The starting design was a nanobody of 121 residues, set against a largely helical surface of an XRE family transcriptional regulator. All structures and outcomes here were computed, and none was tested by experiment.

Target: MDSASELRERVKTMRRSAMAAALRNINLHVFKSKASAKQLSEYVADRLEVEPIEVRLWLIGEGVPESHVAGLLAVLNENSVWARHQLLPSERLAKAYEEDLYA

Starting nanobody: QVQLQESGGGLVQAGGSLRLSCAASRSLDDALAENWYRQPPGMQRELVATILANGAEKYADSVKGRFTISRDRARNTVYLQMNSLKPEDTGVYYCNALDIDDADLEWEAYWGQGTQVTVSS

Folding the sequences together gives this model.
């Protein structure tokens, strides 16, 4: 796998982790950290007008699709302060993670 | 805990076919993905095929058009139909299933023990 492909895979991993963090944030503020993955997916899916299974698939795929970022930010920002780059980290951020080995 | 068991491996001549099965001890209705991996001799394990809970199928380029993943929910079994086999397809084939851990919302995998496929020239 070449360097560009490795970077793209890291971006996907970071986006998956960002999606998990977003759902943990919603769980904390809306459900007192007591909701299951299914309950969280239903809550988000209802507000984004997608099927709950799609929200759960984002957790094993590439995180939130760009078409749904604004909607998910609106849900998160009812109780938090989130920006787009926290859900869709860039290749530059993924590259900085790799370069931590120099620090 | 879900246990996965692969079967259907064996020795086959190039050009032949095999059908692998991955039977689950319990329902996988909540699994988000079911995958087949293979480990060629002396190499790292590699993804071969995926079936997602929404029905989408994905394949490695090296097997597209020759391998087909399918799922029988009533039997809790995932299959890999392997046609036009090549010596390069030799390896240990593993199935897994992915789900989400409710505690941390991270995915986790449940793995089978593997079944050997050997394709002779």
């Amino acid at each position: 796998m070449d360097s560009a492909s490795e970077l793209r895979e890291r971006v996907k991993t970071m986006r998956r982790s960002a999606m998990a963090a977003a759902l943990r944030n919603i769980n904390l503020h809306v459900f007192k950290s007591k909701a299951s993955a299914k309950q969280l997916s239903e809550y988000v899916a209802d507000r984004l007008e997608v099927e709950p299974i799609e929200v759960r698939l984002w957790l094993i795929g590439e995180g939130v699709p760009e078409s749904h970022v604004a909607g998910l930010l609106a849900v998160l920002n009812e109780n938090s302060v989130w920006a787009r780059h926290q859900l869709l980290p860039s290749e530059r951020l993924a590259k900085a993670y790799e370069e931590d080995l120099y620090a | 805990q879900v246990q996965l068991q692969e079967s259907g491996g064996g020795l086959v001549q190039a050009g032949g076919s095999l059908r692998l099965s991955c039977a689950a001890s319990r329902s996988l209705d909540d699994a988000l993905a079911e995958n087949w991996y293979r480990q060629p001799p002396g190499m790292q394990r590699e993804l071969v095929a995926t079936i997602l809970a929404n029905g989408a199928e994905k394949y490695a380029d090296s097997v597209k058009g020759r391998f087909t993943i399918s799922r029988d929910r009533a039997r809790n079994t995932v299959y890999l139909q392997m046609n036009s086999l090549k010596p390069e397809d030799t390896g240990v084939y593993y199935c897994n299933a992915l789900d989400i851990d409710d505690a941390d919302l991270e995915w986790e995998a449940y793995w089978g023990q593997g079944t050997q496929v050997t394709v002779s020239s």

Numbering runs sequentially along each chain, without an antibody scheme. The binder's CDR1 and CDR2 loops lay against target residues Ile53 through Ile60, while CDR3 reached from Leu59 and Ile60 across the Ser36–Ala37 loop to Leu23, Arg24 and Leu40. Each mutant was built on the current lead, initially this design, and compared with it.

## Mutant 1: positions 53 and 54

Leucine went in place of Ala53, which touched the target's Ile53, and tyrosine in place of Asn54, which hydrogen-bonded to its Glu54 and rested against Leu57. The mutant came out far behind in the prediction, with no reliable binding arrangement. The larger side chains may have crowded the target helix.

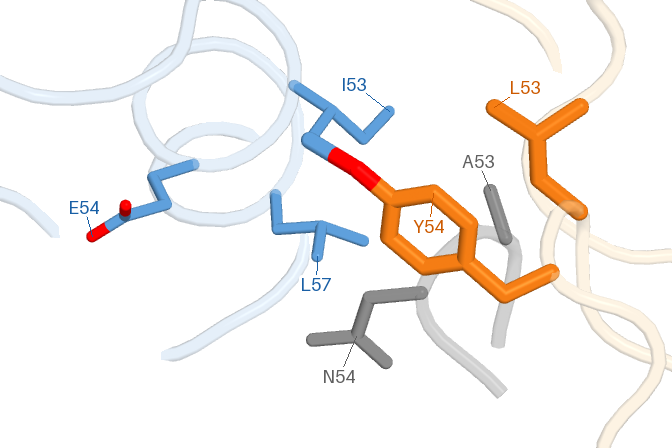
Leucine in place of Ala53 and tyrosine in place of Asn54 near target Ile53, Glu54 and Leu57, with old side chains gray, new ones orange and target residues blue. In every panel, a dashed line is a polar contact in that particular model; a bond that most other predictions lack is treated as absent in the text.

## Mutant 2: positions 52 and 53

This mutant had phenylalanine in place of Leu52, which grazed target Leu57 and Ile60, and valine in place of Ala53, the neighbor of target Ile53. In the prediction it came out behind. Valine reached both Ile53 and Leu57, phenylalanine only brushed Leu57, and the binder's Asn54 lost its contact there. Extra bulk perhaps displaced an existing interaction.

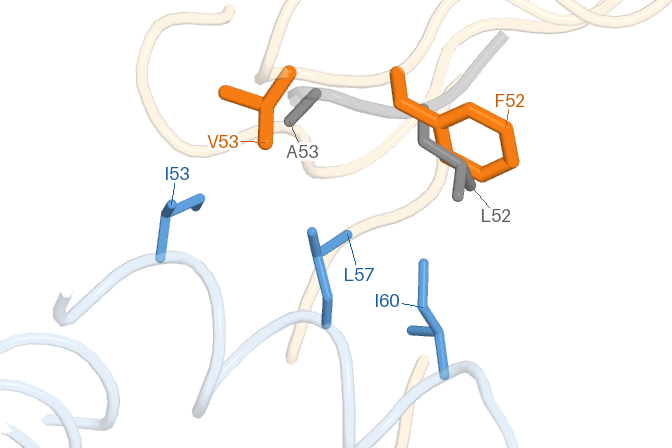
Phenylalanine in place of Leu52 and valine in place of Ala53, with target Ile53, Leu57 and Ile60.

## Mutant 3: positions 52 and 107

Lysine went in place of the lightly engaged Leu52, and valine in place of Trp107, which lay against target Ile60. The pair came out far ahead in the prediction and became the current lead. Lysine merely skimmed Leu57, but valine met both Leu59 and Ile60, and the binder's Ile100 gained contact with target Arg56. Removing the large ring may have let CDR3 settle closer, though neither change was tested alone.

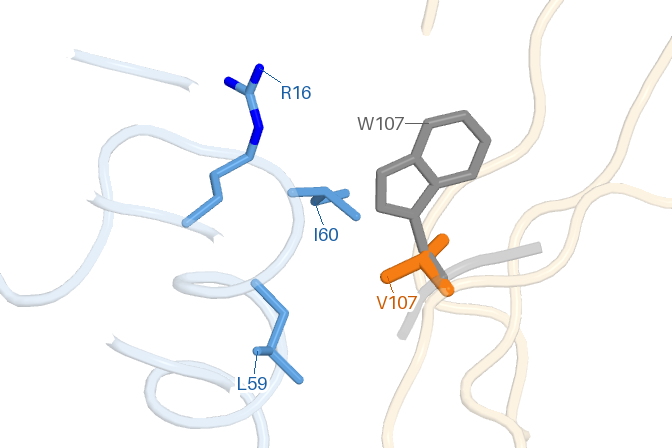
Valine in place of Trp107, with target Arg16, Leu59 and Ile60.

## Mutant 4: positions 30, 32 and 102

Tyrosine went in place of Asp30, which had no lasting contact, glutamine in place of Leu32, which rested on target Arg56 and Ile60, and tryptophan in place of Asp102, which touched target Ser36 and hydrogen-bonded to the Ala37 backbone. The prediction put this mutant far behind and could not place it dependably. Losing a hydrophobic contact or a polar anchor could each explain that.

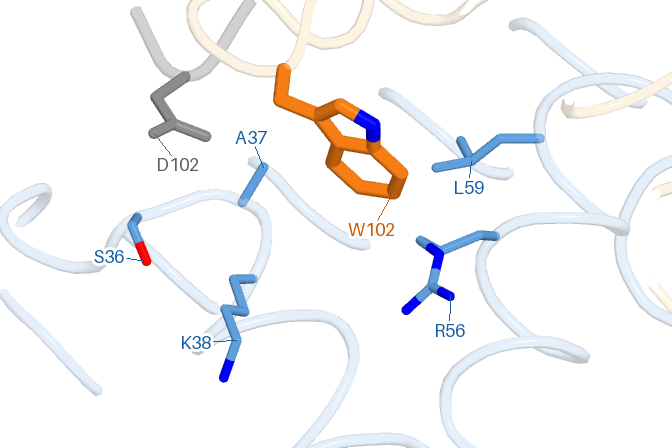
Tryptophan in place of Asp102, with target Ser36, Ala37, Lys38, Arg56 and Leu59.

## Mutant 5: positions 100, 105 and 107

Phenylalanine went in place of Ile100, arginine in place of Leu105, and isoleucine in place of Val107. On the target, Ile100 had touched Ala37, Arg56 and Leu59; Leu105 had touched Leu23, Arg24, Ala37 and Leu40; and Val107 had touched Leu59 and Ile60.

The mutant came out far behind in the prediction. Isoleucine kept valine's partners, but phenylalanine lost Leu59 and arginine only grazed Ala37. The binder's Asp104 left Arg24 and replaced Asp102 at the target loop. A positive charge probably suited the greasy patch beside Arg24 poorly.

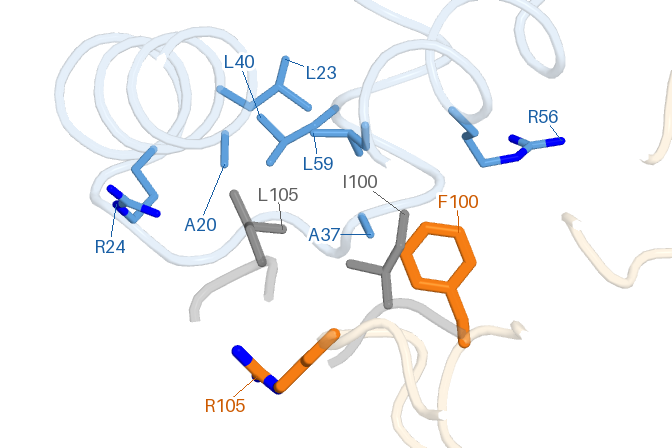
Phenylalanine in place of Ile100 and arginine in place of Leu105, with target residues including Leu23, Arg24, Ala37 and Leu59.

## Mutant 6: positions 100, 102 and 105

Leucine went in place of Ile100 and isoleucine in place of Leu105, at those same hydrophobic patches, with glutamine in place of Asp102 beside target Ser36 and Ala37. This combination came out ahead in the prediction and became the current lead.

Leu100 kept its predecessor's partners. Gln102 lay against Ala37, paired backbone to backbone with it, and also hydrogen-bonded to the main chain of Ala37 and Lys38. Ile105 touched Leu23, Arg24 and Leu40 and added a backbone hydrogen bond to Arg24. Glutamine's amide can donate hydrogen bonds, unlike charged aspartate, which may have helped, but the credit belonged to the set.

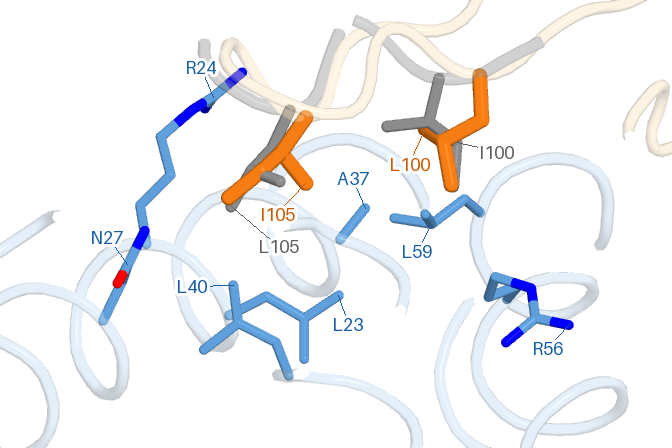
Leucine in place of Ile100 and isoleucine in place of Leu105, with target residues including Leu23, Arg24, Leu40 and Leu59.

## Mutant 7: positions 100 and 105

Tyrosine in place of Leu100, which met target Ala37, Arg56 and Leu59, accompanied threonine in place of Ile105, which met Leu23, Arg24 and Leu40. They came out far behind in the prediction, without a trustworthy complex. Both brought hydroxyl groups to largely nonpolar sites, a plausible cost.

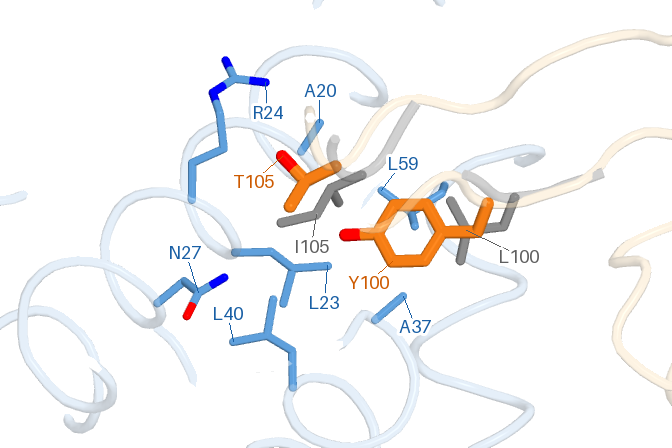
Tyrosine in place of Leu100 and threonine in place of Ile105, with target residues including Leu23, Ala37, Leu40 and Leu59.

## Mutant 8: positions 32, 100 and 102

Glutamate went in place of Leu32, by target Arg56 and Ile60, tyrosine in place of Leu100, by Leu59, and methionine in place of Gln102, which bonded to the target loop. Here the prediction left the mutant far behind, its position unresolved. Methionine cannot reproduce an amide's hydrogen bonds, and the other changes may have spoiled hydrophobic packing.

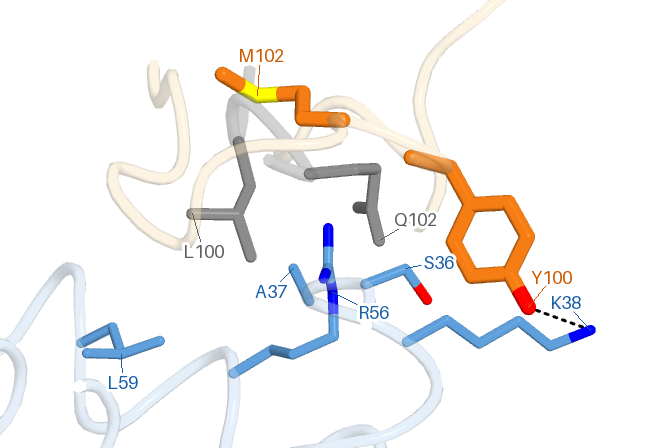
Tyrosine in place of Leu100 and methionine in place of Gln102, with target Ser36, Ala37, Lys38, Arg56 and Leu59.

## Mutant 9: positions 33, 53 and 104

Isoleucine went in place of Ala33, which brushed target Ile60, leucine in place of Ala53, against target Ile53, and glutamate in place of Asp104, whose backbone bonded to target Arg24. The mutant came out far behind in the prediction and docked unreliably. Enlarging position 53 had again accompanied a loss, suggesting limited room.

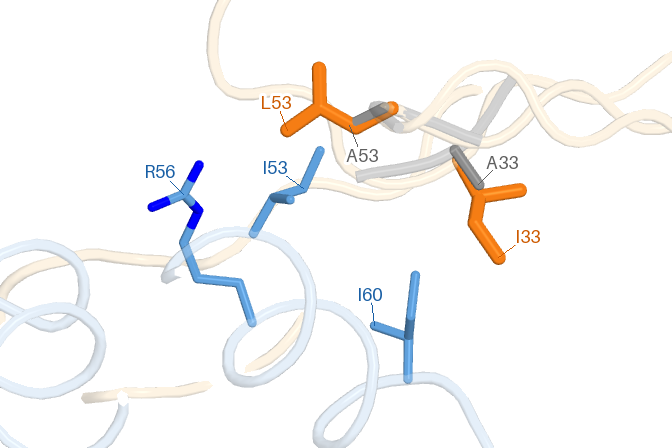
Isoleucine in place of Ala33 and leucine in place of Ala53, with target Ile53, Arg56 and Ile60.

## Mutant 10: positions 98 and 104

Histidine went in place of Leu98, which leaned on target Ile60, and alanine in place of Asp104, the backbone partner of target Arg24. The result came out about level in the prediction, so the current lead stayed. Histidine touched Ile60 only faintly, while the binder's Asn54 gained contact with target Ile53. Alanine kept the Arg24 bond, which evidently needed no acidic side chain.

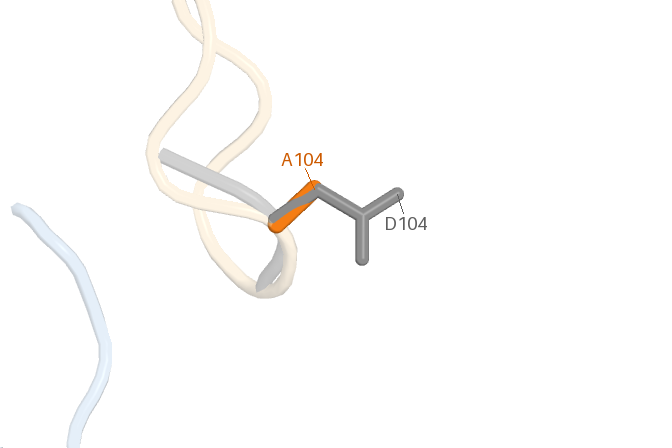
Alanine in place of Asp104, with no target residue near enough to draw.

## Mutant 11: positions 34 and 107

This mutant carried isoleucine in place of Glu34, which had no regular target partner, and isoleucine in place of Val107, beside target Leu59 and Ile60. It came out roughly even in the prediction and was not kept. Ile34 stayed uninvolved, and Ile107 held Ile60 without Leu59, suggesting that the Leu59 contact was dispensable here.

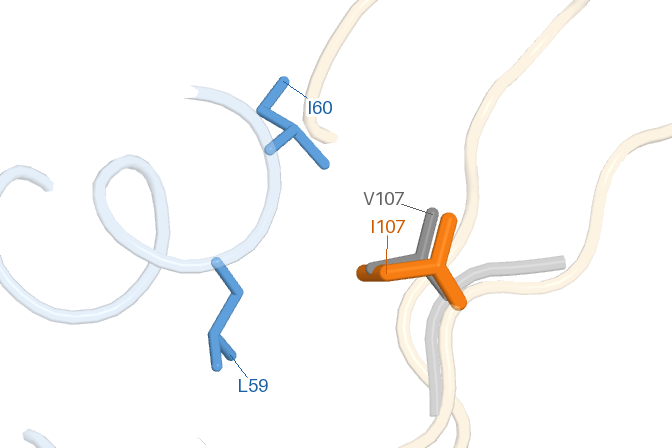
Isoleucine in place of Val107, with target Leu59 and Ile60.

## Mutant 12: positions 32 and 100

Phenylalanine went in place of Leu32 and valine in place of Leu100, residues that both touched target Arg56. In the prediction, the pair came out far behind, with no convincing placement. Both sites stayed hydrophobic, so shape probably mattered as well as greasiness.

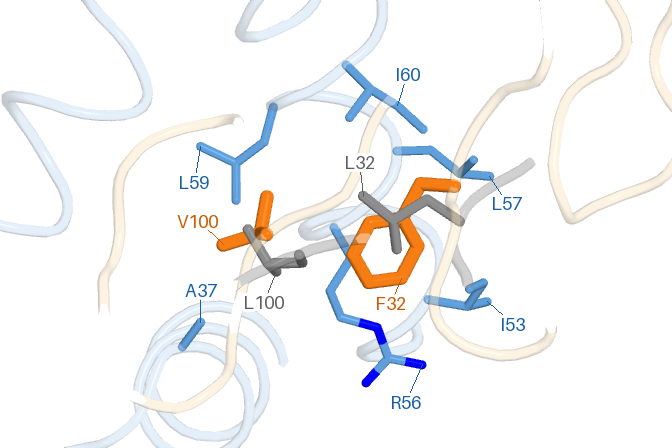
Phenylalanine in place of Leu32 and valine in place of Leu100, with target residues including Ala37, Arg56, Leu59 and Ile60.

## Mutant 13: positions 54 and 106

Tryptophan went in place of Asn54, which bonded to target Glu54, and glutamine in place of Glu106, which had formed a salt bridge with target Arg24 in the starting design. The mutant came out far behind in the prediction, its orientation uncertain. Crowding at CDR2 or the missing negative charge could have been responsible.

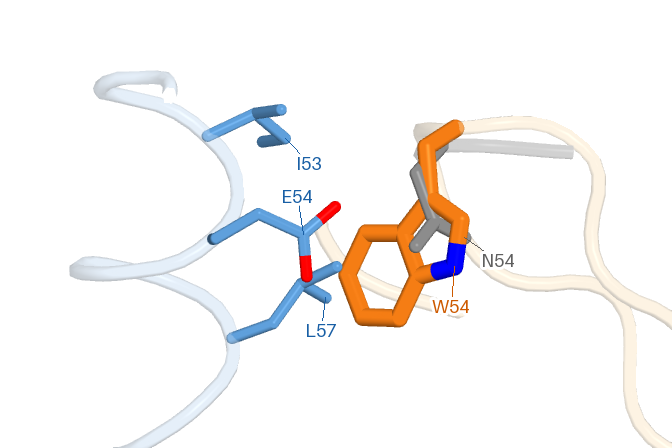
Tryptophan in place of Asn54, laid onto the earlier design's pose, with target Ile53, Glu54 and Leu57.

## Mutant 14: positions 32 and 52

Glycine went in place of Leu32, against target Arg56 and Ile60, and leucine in place of Lys52, which skimmed target Leu57. The prediction placed this mutant far behind and found no dependable complex. Leu52 had been compatible with the starting pose, so suspicion fell more on glycine, which removes the side chain and loosens the backbone.

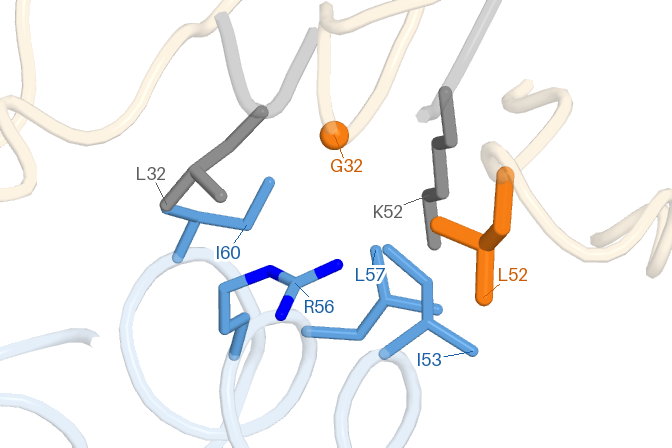
Glycine in place of Leu32 and leucine in place of Lys52, with target Ile53, Arg56, Leu57 and Ile60.

## Mutant 15: positions 102 and 105

Arginine went in place of Gln102, which gripped target Ala37 and Lys38, and threonine in place of Ile105, by target Leu23, Arg24 and Leu40. Together they came out far behind in the prediction. Arginine found no stable partner, threonine touched only Ala20 and Leu23, and the backbone bonds from binder positions 104 and 105 to Arg24 disappeared. CDR3 appeared to have slipped from both footholds.

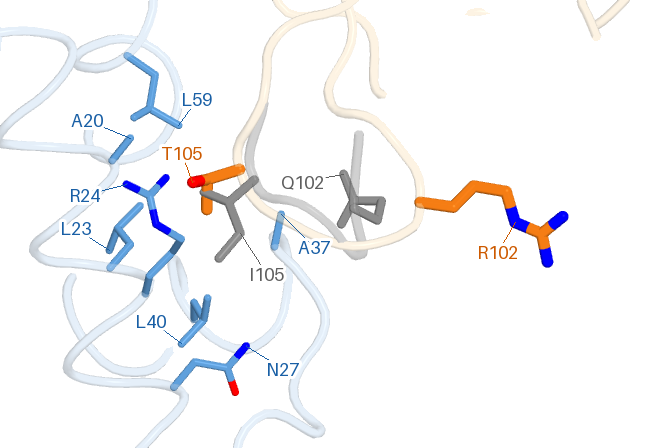
Arginine in place of Gln102 and threonine in place of Ile105, with target residues including Ala20, Leu23, Arg24 and Ala37.

## Mutant 16: positions 32 and 100

Phenylalanine in place of Leu32, by target Ile60, was paired with alanine in place of Leu100, by target Ala37 and Leu59. This mutant came out far behind in the prediction and lacked a credible docking. Alanine may have left a gap, though the phenylalanine shared with mutant 12 could explain both results.

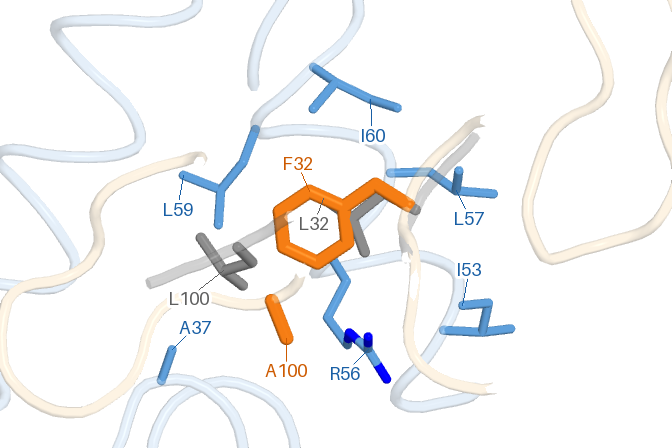
Phenylalanine in place of Leu32 and alanine in place of Leu100, with target residues including Ala37, Arg56, Leu59 and Ile60.

## Mutant 17: positions 54, 100 and 102

Serine went in place of Asn54, the partner of target Glu54, isoleucine in place of Leu100, near target Leu59, and valine in place of Gln102, at the target loop. The trio came out far behind in the prediction, with no settled arrangement. Earlier leads had accommodated Ile100, making the shortened side chains at 54 and 102 likelier causes.

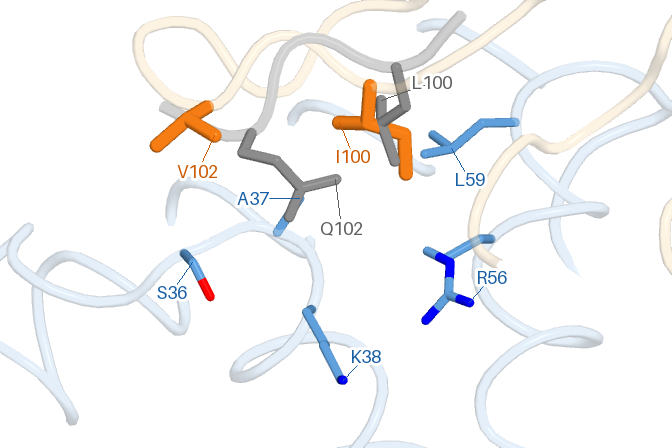
Isoleucine in place of Leu100 and valine in place of Gln102, with target Ser36, Ala37, Lys38, Arg56 and Leu59.

## Mutant 18: positions 54 and 105

Aspartate went in place of Asn54, by target Glu54 and Leu57, and valine in place of Ile105, by target Leu23, Arg24 and Leu40. The mutant came out about level in the prediction, leaving the current lead standing. Aspartate kept Leu57 but lost the Glu54 hydrogen bond. Valine traded Leu40 for Ala37 and preserved the Arg24 backbone bond. Its resemblance in shape to threonine suggested that polarity had contributed to the earlier losses.

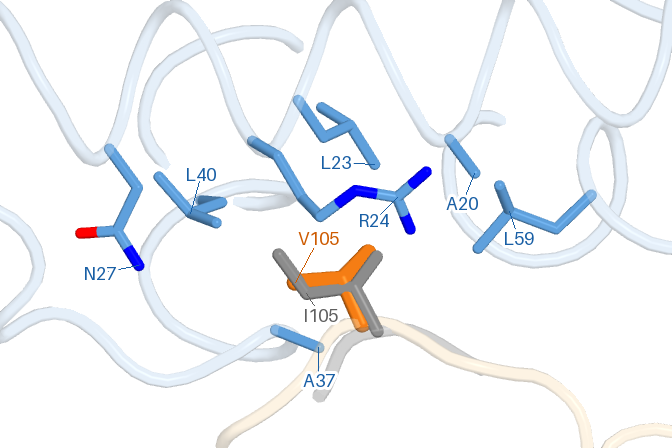
Valine in place of Ile105, with target residues including Leu23, Arg24, Ala37 and Leu40.

## Mutant 19: positions 99 and 104

Isoleucine went in place of Asp99, which had no persistent contact, and threonine in place of Asp104, whose backbone bonded to target Arg24. The pair came out ahead in the prediction and became the current lead. Ile99 remained unengaged and Thr104 kept the same bond, so the contacts did not explain the gain.

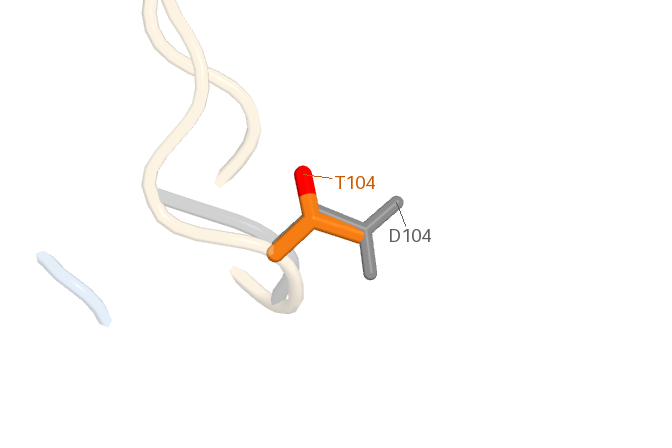
Threonine in place of Asp104, with no target residue close enough to show.

## What the predictions favored

Mutant 19 was the best overall, with a confidently modelled interface, and came out far ahead of the start in the prediction. It carried Lys52, Ile99, Leu100, Gln102, Thr104, Ile105 and Val107.

Final nanobody: QVQLQESGGGLVQAGGSLRLSCAASRSLDDALAENWYRQPPGMQRELVATIKANGAEKYADSVKGRFTISRDRARNTVYLQMNSLKPEDTGVYYCNALILDQATIEVEAYWGQGTQVTVSS

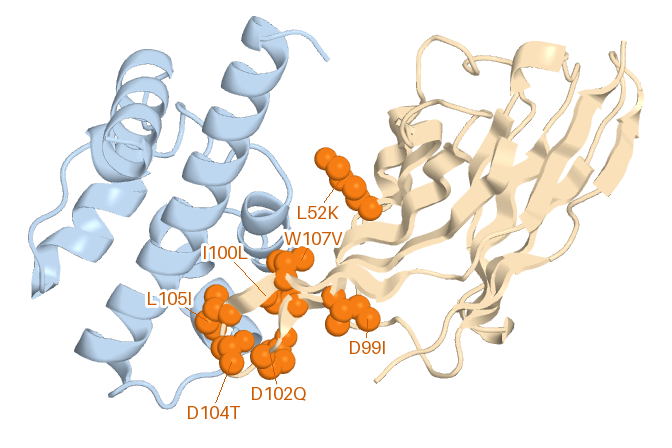
The final complex, with the target pale blue, the binder pale orange and side chains that differ from the start as orange spheres.

The predictions favored aliphatic binder side chains on this target's hydrophobic patches: leucine at 32 against Arg56 and Ile60, leucine or isoleucine at 100 against Ala37, Arg56 and Leu59, isoleucine or valine at 105 beside Leu23 and Arg24, and valine or isoleucine at 107 against Ile60. They also favored glutamine at 102 for the Ala37–Lys38 backbone, and a CDR3 shape that offered the main chain of 104 and 105 to Arg24. In CDR2, they favored alanine at 53 and asparagine at 54, with aspartate tolerated there.

The predictions argued against bulk at 53 and 54, aromatic rings at 100, polar or charged side chains at 105, and replacing Leu32 or Gln102. Since every mutant combined changes, these preferences remained inferences from recurring patterns.